The target was a rhodanese-like domain-containing protein.

Target sequence: MTDAVNHDAELDASGLNCPLPLLKAKMELNRLASGAVLKVIATDAGSQRDFRTFARLAGHVLLHEEADNGVYRYWLRKA

Starting nanobody, numbered sequentially along the chain: DVQLVESGGGLVQPGGSLRLSCAASGFTFNDYTMSWFRQAPGKEREFIGAIRVSKGIIYYAVSEKGRFTISRDNSKNTLYLQMNSLRPEDTAVYYCAARDGITIMKRARYYDYWGQGTLVTVSS

Backbone model:
């Protein structure tokens, strides 16, 4: 297997506009154990700034992000 | 009260097929994410795949891609696992699990409700 980032949970927030992808990710992170990794899929370009800012302020680690043809993926490790 | 009951397990020869069922009761089926796990002797529960019931979005573990198919029948509140091209290493107790919400959880610890399991033995 060639996945560089393993994740414990996956949230598909495609089709949702800001701030919904972040709000849903925040709710799910609150239910995860410290150290667990949440993958989030979004299609709103504004989500890039939202997830970067959220991870920094909340102390979560944004392990990796991808952008491909309007699809954005974020891997967040719960603090 | 939430209840999950697996069925359809049994003895099958290598290369064979089985269809497992998980009958759910005590909750609104469409509001849940449901998953199949399996546990071989001496191992931890292993994620097979999950479905977001309301949209029918299915996620499979990479290792099981192509041989196993998850489906559901909302009118019967039932989740299915079709297993094809079975191998001896597929021998395990198979569990269905359920969790409120839309997030696909790949670890057993995050599922709130579990069935008691159904045994699948793949042997010559």

Every structure and binding outcome described here was computed, and none was measured.

## Step 1: Val53→Ala

The first substitution shortened Val53 in CDR2 of the nanobody, which initially could not be placed reliably on the target. Per the model, binding after Val53→Ala moved upward, and the variant became the baseline. Ala53 made no lasting contact with the target, so the contacts did not explain the gain.

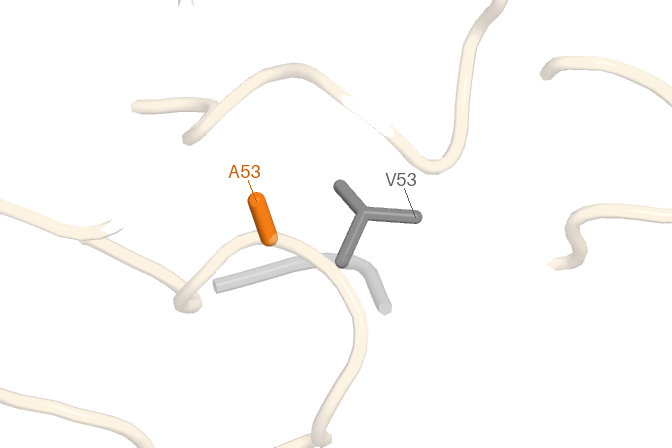
Val53→Ala, with the old side chain gray and the new one orange; target residues, blue in the close-ups, are too distant to appear here. The close-ups each come from a single predicted structure, whose polar contacts are dashed; the text counts only contacts that most of the models share.

## Step 2: Ile104→Val + Met105→Ile

In CDR3, Ile104 shared a backbone hydrogen bond with target Glu10, while Met105 rested against target Ala9 and Leu32. The effect of changing both was a far tighter predicted hold, and both were carried forward. Val104 kept the backbone bond, and Ile105 lay against Ala9 alone. Because β-branched residues favor extended chain, isoleucine may have steadied the pairing with the target's strand, although neither substitution was tested separately.

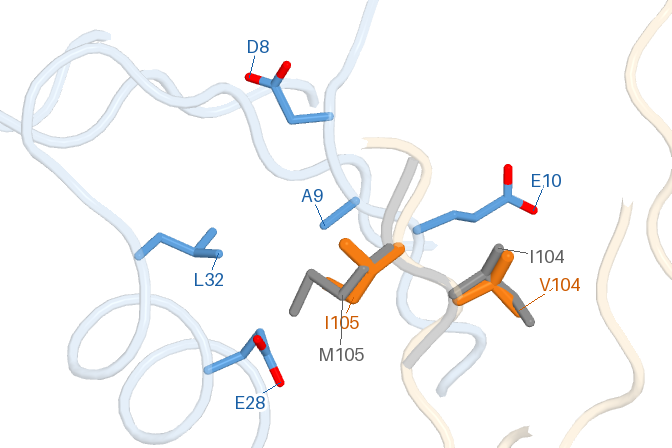
Ile104→Val + Met105→Ile, with target Asp8, Ala9, Glu10, Glu28 and Leu32.

## Step 3: Ile102→Tyr + Arg109→Tyr

Tyrosines replaced Ile102, which leaned on target Leu11, and Arg109, which grazed target Ala33. Predicted affinity for the variant went down sharply. Neither tyrosine found a stable partner. Loss of the hydrophobic contact with Leu11 was a plausible cause, but this step could not separate the two substitutions.

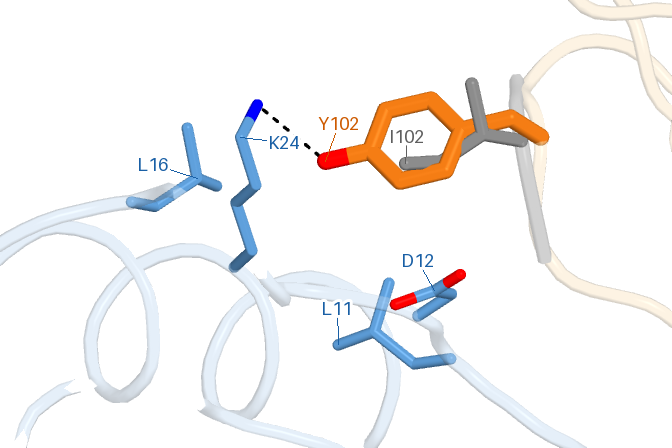
Ile102→Tyr, with target Leu11, Asp12, Leu16 and Lys24.

## Step 4: Arg99→Leu

Arg99 in CDR3 formed a salt bridge with target Glu28 while lying near the like charge of target Arg31. All told, the leucine variant was predicted to bind far more weakly. It had no dependable binding position, which suggested that arginine's pairing with Glu28 outweighed any repulsion from Arg31.

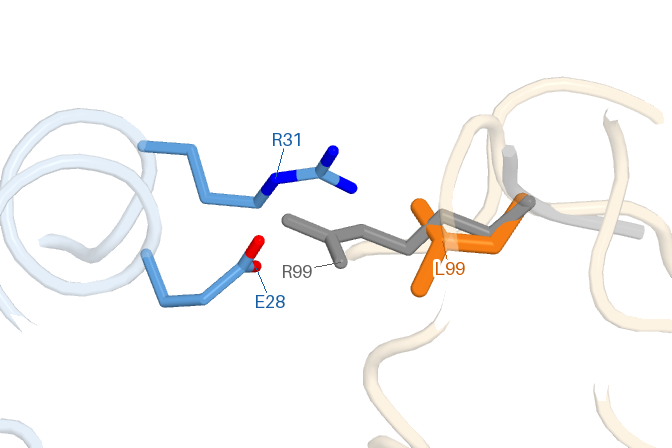
Arg99→Leu, with target Glu28 and Arg31.

## Step 5: Ile57→Leu + Ile102→Val

Two conservative substitutions altered Ile57, which brushed target Asp12, and Ile102, the partner of target Leu11. Modelled binding moved well below the baseline. Leu57 still brushed Asp12, but Val102 only skimmed target Glu10 and Leu11. Binder Arg52 gained a salt bridge to target Asp12, and Thr103 a contact with target Ala9, yet these did not compensate. Valine may have been too short to cover Leu11.

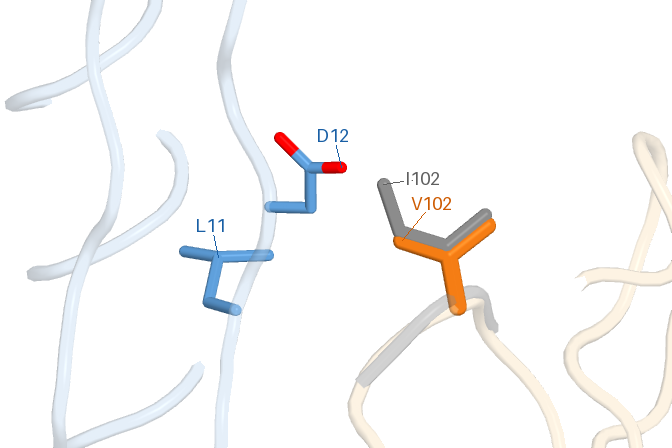
Ile102→Val, with target Leu11 and Asp12.

## Step 6: Thr103→Trp + Lys106→Gln

Thr103 sat against target Leu11 and Glu28 and hydrogen-bonded to the latter. Lys106 lay along target His7 and Asp8, with a hydrogen bond to His7 and a backbone pairing with Asp8. Replacing both left the predicted hold far looser, and the complex could no longer be modelled with confidence. Tryptophan may have been too bulky, though losing the lysine could also have contributed.

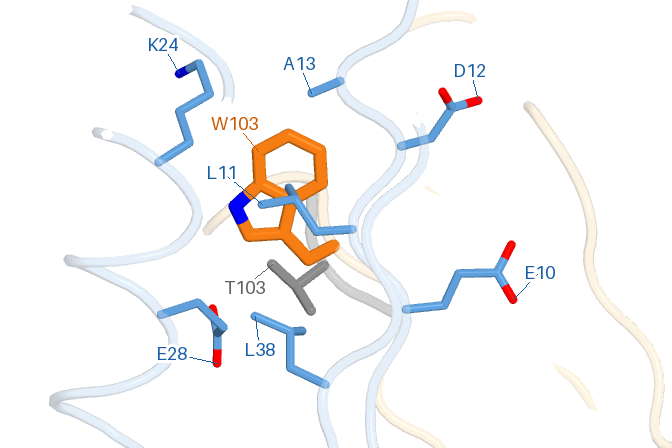
Thr103→Trp laid onto the earlier design's pose, with target residues including Leu11, Lys24, Glu28 and Leu38.

## Step 7: Thr103→Arg

Thr103 was next changed alone, putting a positive residue at the position that touched target Leu11 and Glu28. Predicted affinity fell steeply, and no reliable pose remained. Although arginine can pair with glutamate, this spot between the target's strand and helix apparently suited the compact shape and hydroxyl of threonine.

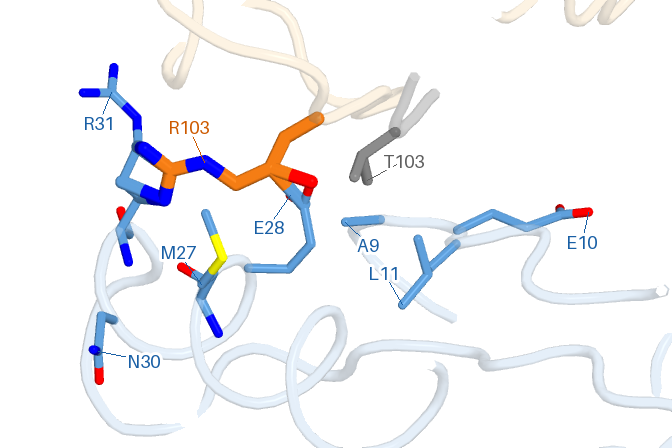
Thr103→Arg, with target residues including Leu11, Glu28 and Arg31.

## Step 8: Ser54→Gly + Ile57→Thr

In CDR2, Ser54 had no persistent target contact and Ile57 only grazed target Asp12. Overall, the variant was predicted to bind more strongly, and it became the baseline. Neither new residue engaged the target steadily. However, binder Arg52 gained a salt bridge with target Glu10, and the hydrogen bond from Lys106 shifted to the backbone of target His7. The benefit was probably indirect, perhaps through an adjustment of the loop.

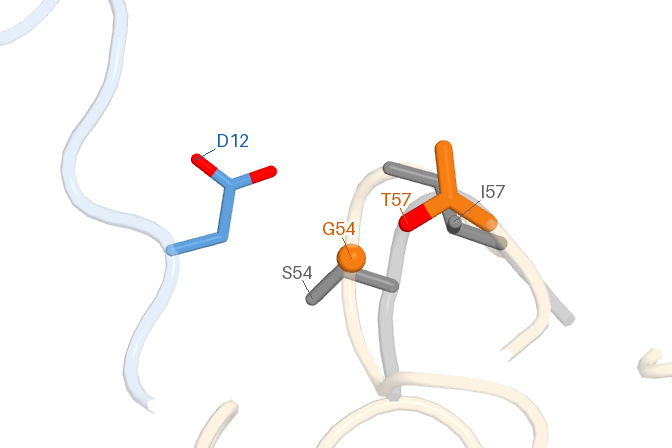
Ser54→Gly + Ile57→Thr, with target Asp12.

## Step 9: Thr103→Ser + Arg107→Glu

This step trimmed Thr103, beside target Leu11 and Glu28, and reversed the charge of Arg107, which formed a salt bridge with target Asp8. Per the model, binding moved far downward. Ser103 kept the hydrogen bond to Glu28 but lost Leu11, and Glu107 set a negative charge against Asp8. Either could have been costly. New bonds from binder Lys55 to target Asp12 and Ser14, and from Lys106 to target His7, did not offset the loss.

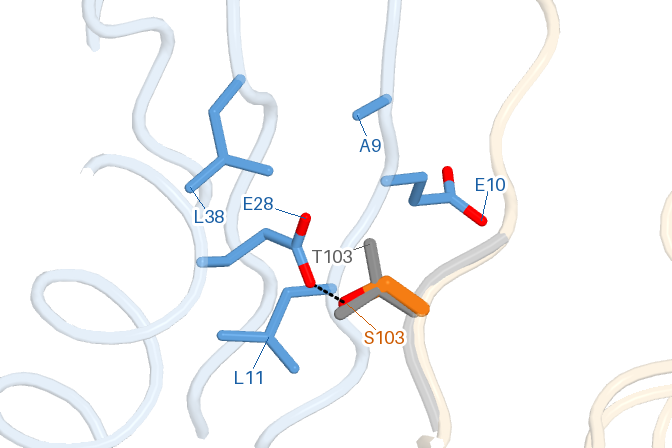
Thr103→Ser, with target Ala9, Glu10, Leu11, Glu28 and Leu38.

## Step 10: Arg52→Tyr + Lys55→Leu

Two positive CDR2 residues were exchanged: Arg52, paired with target Glu10, and Lys55, in faint contact with target Ser14. The computed effect was a much looser hold. Tyr52 settled against target Asp12, while Leu55 had no regular partner. The missing salt bridge was the likeliest explanation, since neutral residues offer no countercharge to this acidic strand.

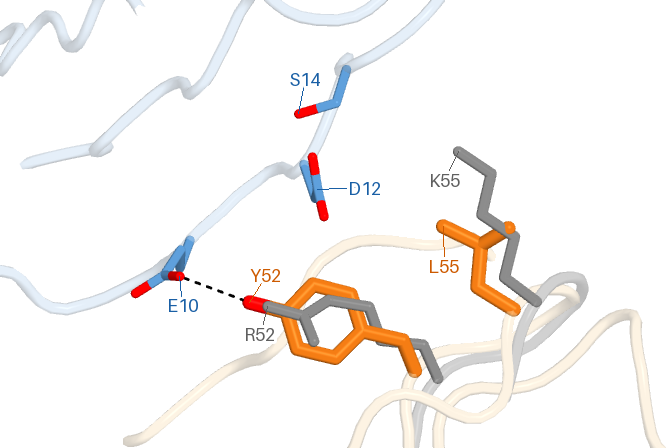
Arg52→Tyr + Lys55→Leu, with target Glu10, Asp12 and Ser14.

## Step 11: Tyr110→Trp

Tyr110 in CDR3 rested on target Leu32 and hydrogen-bonded to the backbone of target Ala33. Predicted affinity for the tryptophan variant went down greatly. The larger ring spread over target Asp8, Leu32, Ala33 and Ala36 but lacked the hydrogen bond. A well-placed polar bond thus seemed to be worth more here than broader contact.

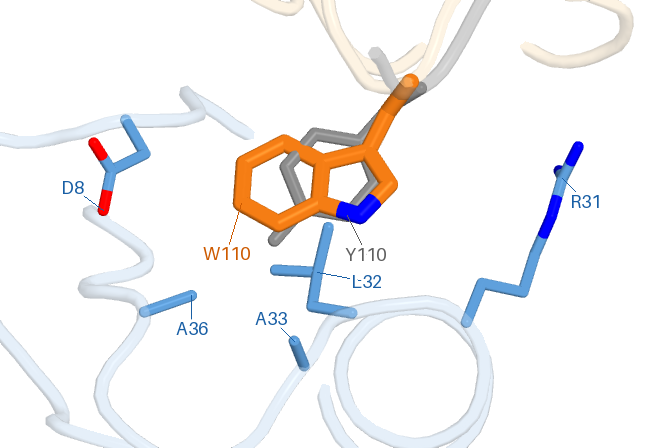
Tyr110→Trp, with target Asp8, Arg31, Leu32, Ala33 and Ala36.

## Step 12: Arg99→Gln

A neutral polar residue replaced Arg99, the salt-bridge partner of target Glu28. All told, the variant was expected to bind much more weakly. Gln99 merely grazed target Arg31; elsewhere, Tyr110 gained contact with target Ala33 and Ile105 lost target Ala9. As with leucine, relieving the repulsion from Arg31 apparently could not repay the lost salt bridge.

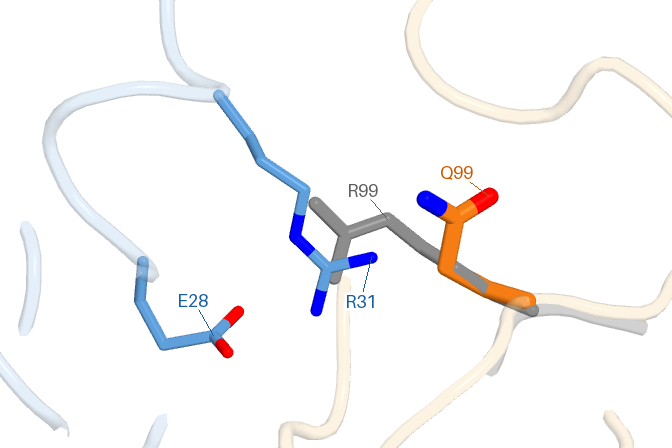
Arg99→Gln, with target Glu28 and Arg31.

## Step 13: Thr103→Ile + Arg107→Ile

Isoleucines replaced Thr103, hydrogen-bonded to target Glu28, and Arg107, paired with target Asp8. Relative to the baseline, modelled binding moved sharply downward. Ile103 touched target Ala9, Leu11 and Glu28, and Ile107 still touched Asp8, but both polar bonds were gone. Binder Lys55 gained bonds to target Asp12 and Ser14, whereas Asp100 lost its backbone hydrogen bond to target Arg31 and Ile105 left Ala9. Nonpolar contact was probably a poor substitute beside two carboxylates.

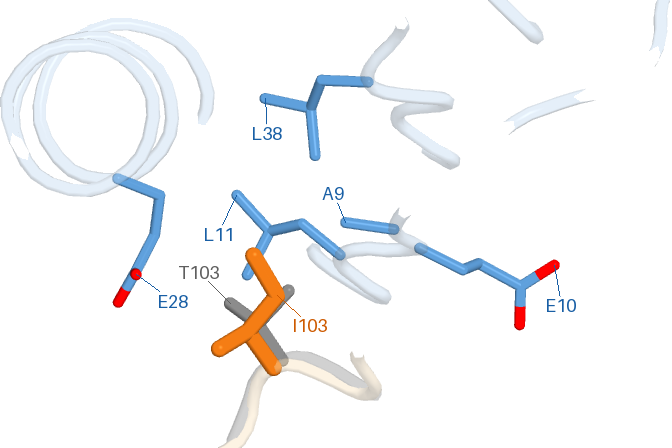
Thr103→Ile, with target Ala9, Glu10, Leu11, Glu28 and Leu38.

## Step 14: Arg99→Ser + Arg107→Ser

Arg99 and Arg107 formed salt bridges with target Glu28 and Asp8, respectively. Changing both to serine made the predicted hold far looser. No convincing pose was found, presumably because short, neutral side chains could replace neither charge pair.

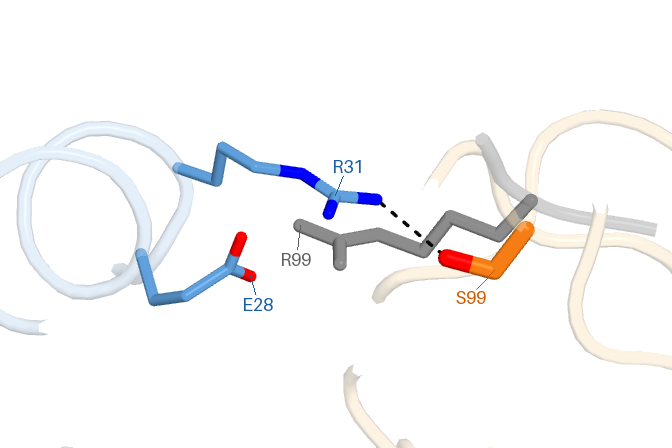
Arg99→Ser, with target Glu28 and Arg31.

## Step 15: Arg99→Lys + Asp100→Gln

Arg99 and Asp100 formed neighboring salt bridges with Glu28 and Arg31 on the target's helix. Predicted affinity for the variant dropped heavily, and its placement became uncertain. Retaining a positive charge at position 99 was therefore insufficient in this pair. Lysine may have lacked arginine's reach and bonding geometry, or the loss of aspartate may have dominated.

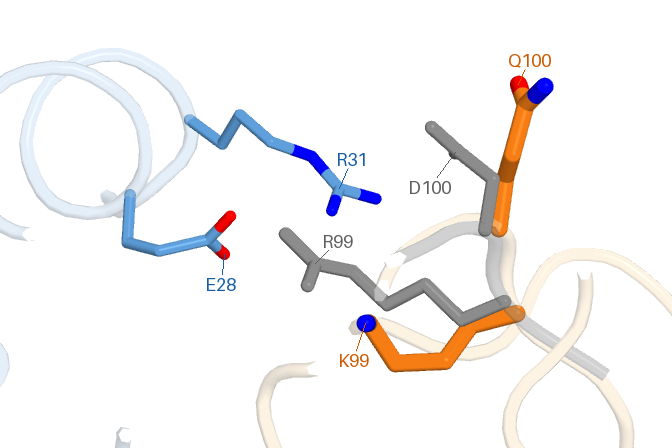
Arg99→Lys + Asp100→Gln, with target Glu28 and Arg31.

## Step 16: Thr103→Leu + Tyr110→Glu

Both original residues combined packing with a hydrogen bond, Thr103 at target Leu11 and Glu28, and Tyr110 at target Leu32 and Ala33. On balance, the variant was predicted to bind far more weakly. It could not be positioned reliably. Leucine lacks the hydroxyl and glutamate the aromatic ring, and either loss might have been responsible.

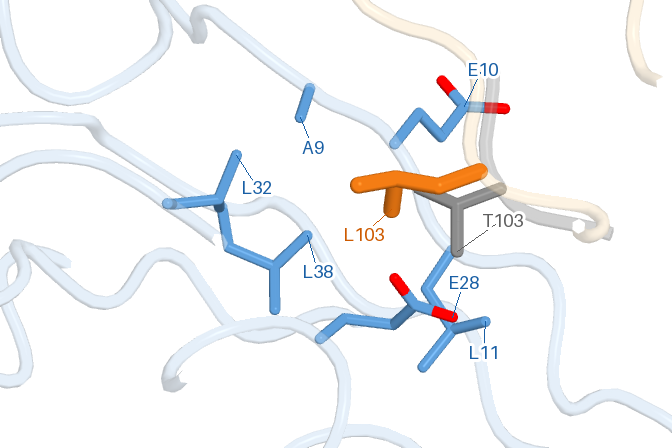
Thr103→Leu, with target residues including Leu11, Glu28 and Leu32.

## Step 17: Asp100→Tyr + Ile105→Leu

Asp100 held target Arg31 through a salt bridge and a backbone hydrogen bond, while Ile105 lay against target Ala9. Per the model, binding moved far below the baseline. Tyr100 retained only the backbone bond, and Leu105 still met Ala9. The lost charge pair was a likely cause, although removing the β-branch at position 105 may also have mattered.

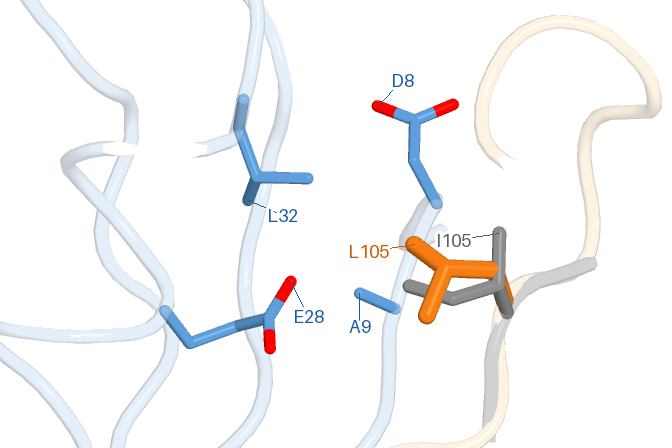
Ile105→Leu, with target Asp8, Ala9, Glu28 and Leu32.

## Step 18: Ile102→Tyr

Ile102, resting on target Leu11, was again changed to tyrosine, this time with Arg109 intact. The effect was a much looser predicted hold. Tyr102 made no sustained contact, showing that this substitution alone could undo the packing. Together with the valine variant, this suggested that Leu11 was best matched by a side chain of isoleucine's size and shape.

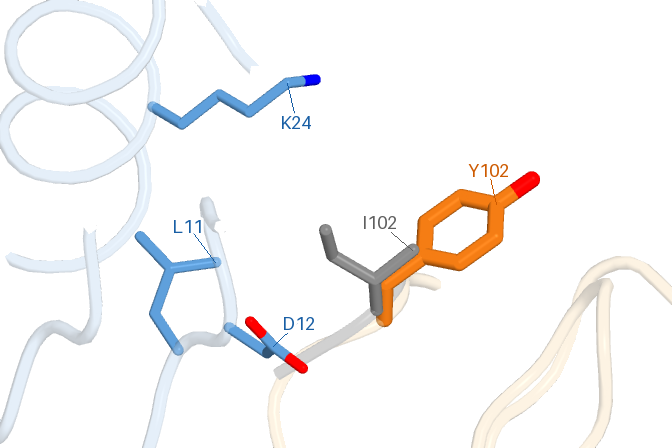
Ile102→Tyr, with target Leu11, Asp12 and Lys24.

## Step 19: Arg99→Tyr + Arg109→Val

Arg99 paired with target Glu28, whereas Arg109 only skimmed target Ala33. Predicted affinity went down steeply when both were replaced. Tyr99 hydrogen-bonded to target Glu28 and Arg31 and leaned on the latter, while Val109 found no steady partner. Binder Arg52 and Thr103 gained contacts with target Asp12 and Ala9, respectively, but Ile105 left Ala9 and Asp100 lost its salt bridge to Arg31. Hydrogen bonds apparently could not replace the charge pairs along the helix.

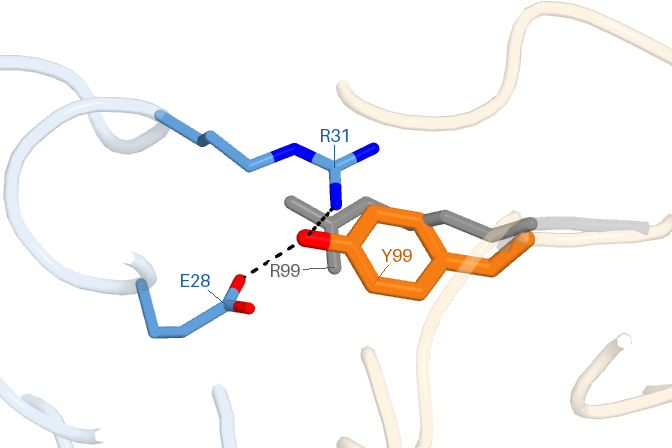
Arg99→Tyr, with target Glu28 and Arg31.

## The resulting design and the target's preferences

The best design was the baseline established in step 8, carrying Val53→Ala + Ser54→Gly + Ile57→Thr + Ile104→Val + Met105→Ile. It had a confidently modelled interface and was predicted to bind far better than the starting nanobody.

Final sequence: DVQLVESGGGLVQPGGSLRLSCAASGFTFNDYTMSWFRQAPGKEREFIGAIRAGKGTIYYAVSEKGRFTISRDNSKNTLYLQMNSLRPEDTAVYYCAARDGITVIKRARYYDYWGQGTLVTVSS

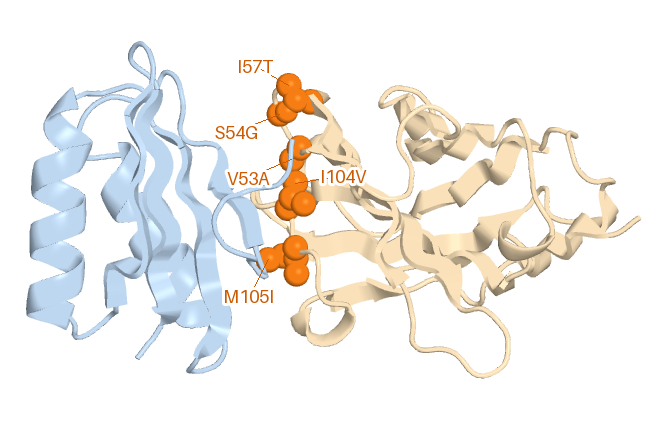
The final complex, with the target pale blue, the binder pale orange and side chains that differ from the start as orange spheres.

The predictions favored a CDR3 that ran along the target's strand, with backbone bonds from Val104 to target Glu10 and from Lys106 to target Asp8. Compact, β-branched side chains supplied the packing: Ile102 on target Leu11, Ile105 on target Ala9, and Thr103 both touching Leu11 and hydrogen-bonding to target Glu28. Tyr110 added a ring against target Leu32 and a bond to the Ala33 backbone.

Around this core, the predictions favored complementary charges, with binder Arg52, Arg99 and Arg107 opposite target Glu10, Glu28 and Asp8, and binder Asp100 opposite target Arg31. In CDR2, Tyr59 rested on Glu10 but was never varied, and smaller residues at positions 53, 54 and 57 accompanied gains without steady contacts of their own.

The changes to avoid, as far as the often paired substitutions could show, were neutralizing or reversing those charges, resizing positions 102 and 103, and trading a hydrogen bond or salt bridge for more nonpolar contact.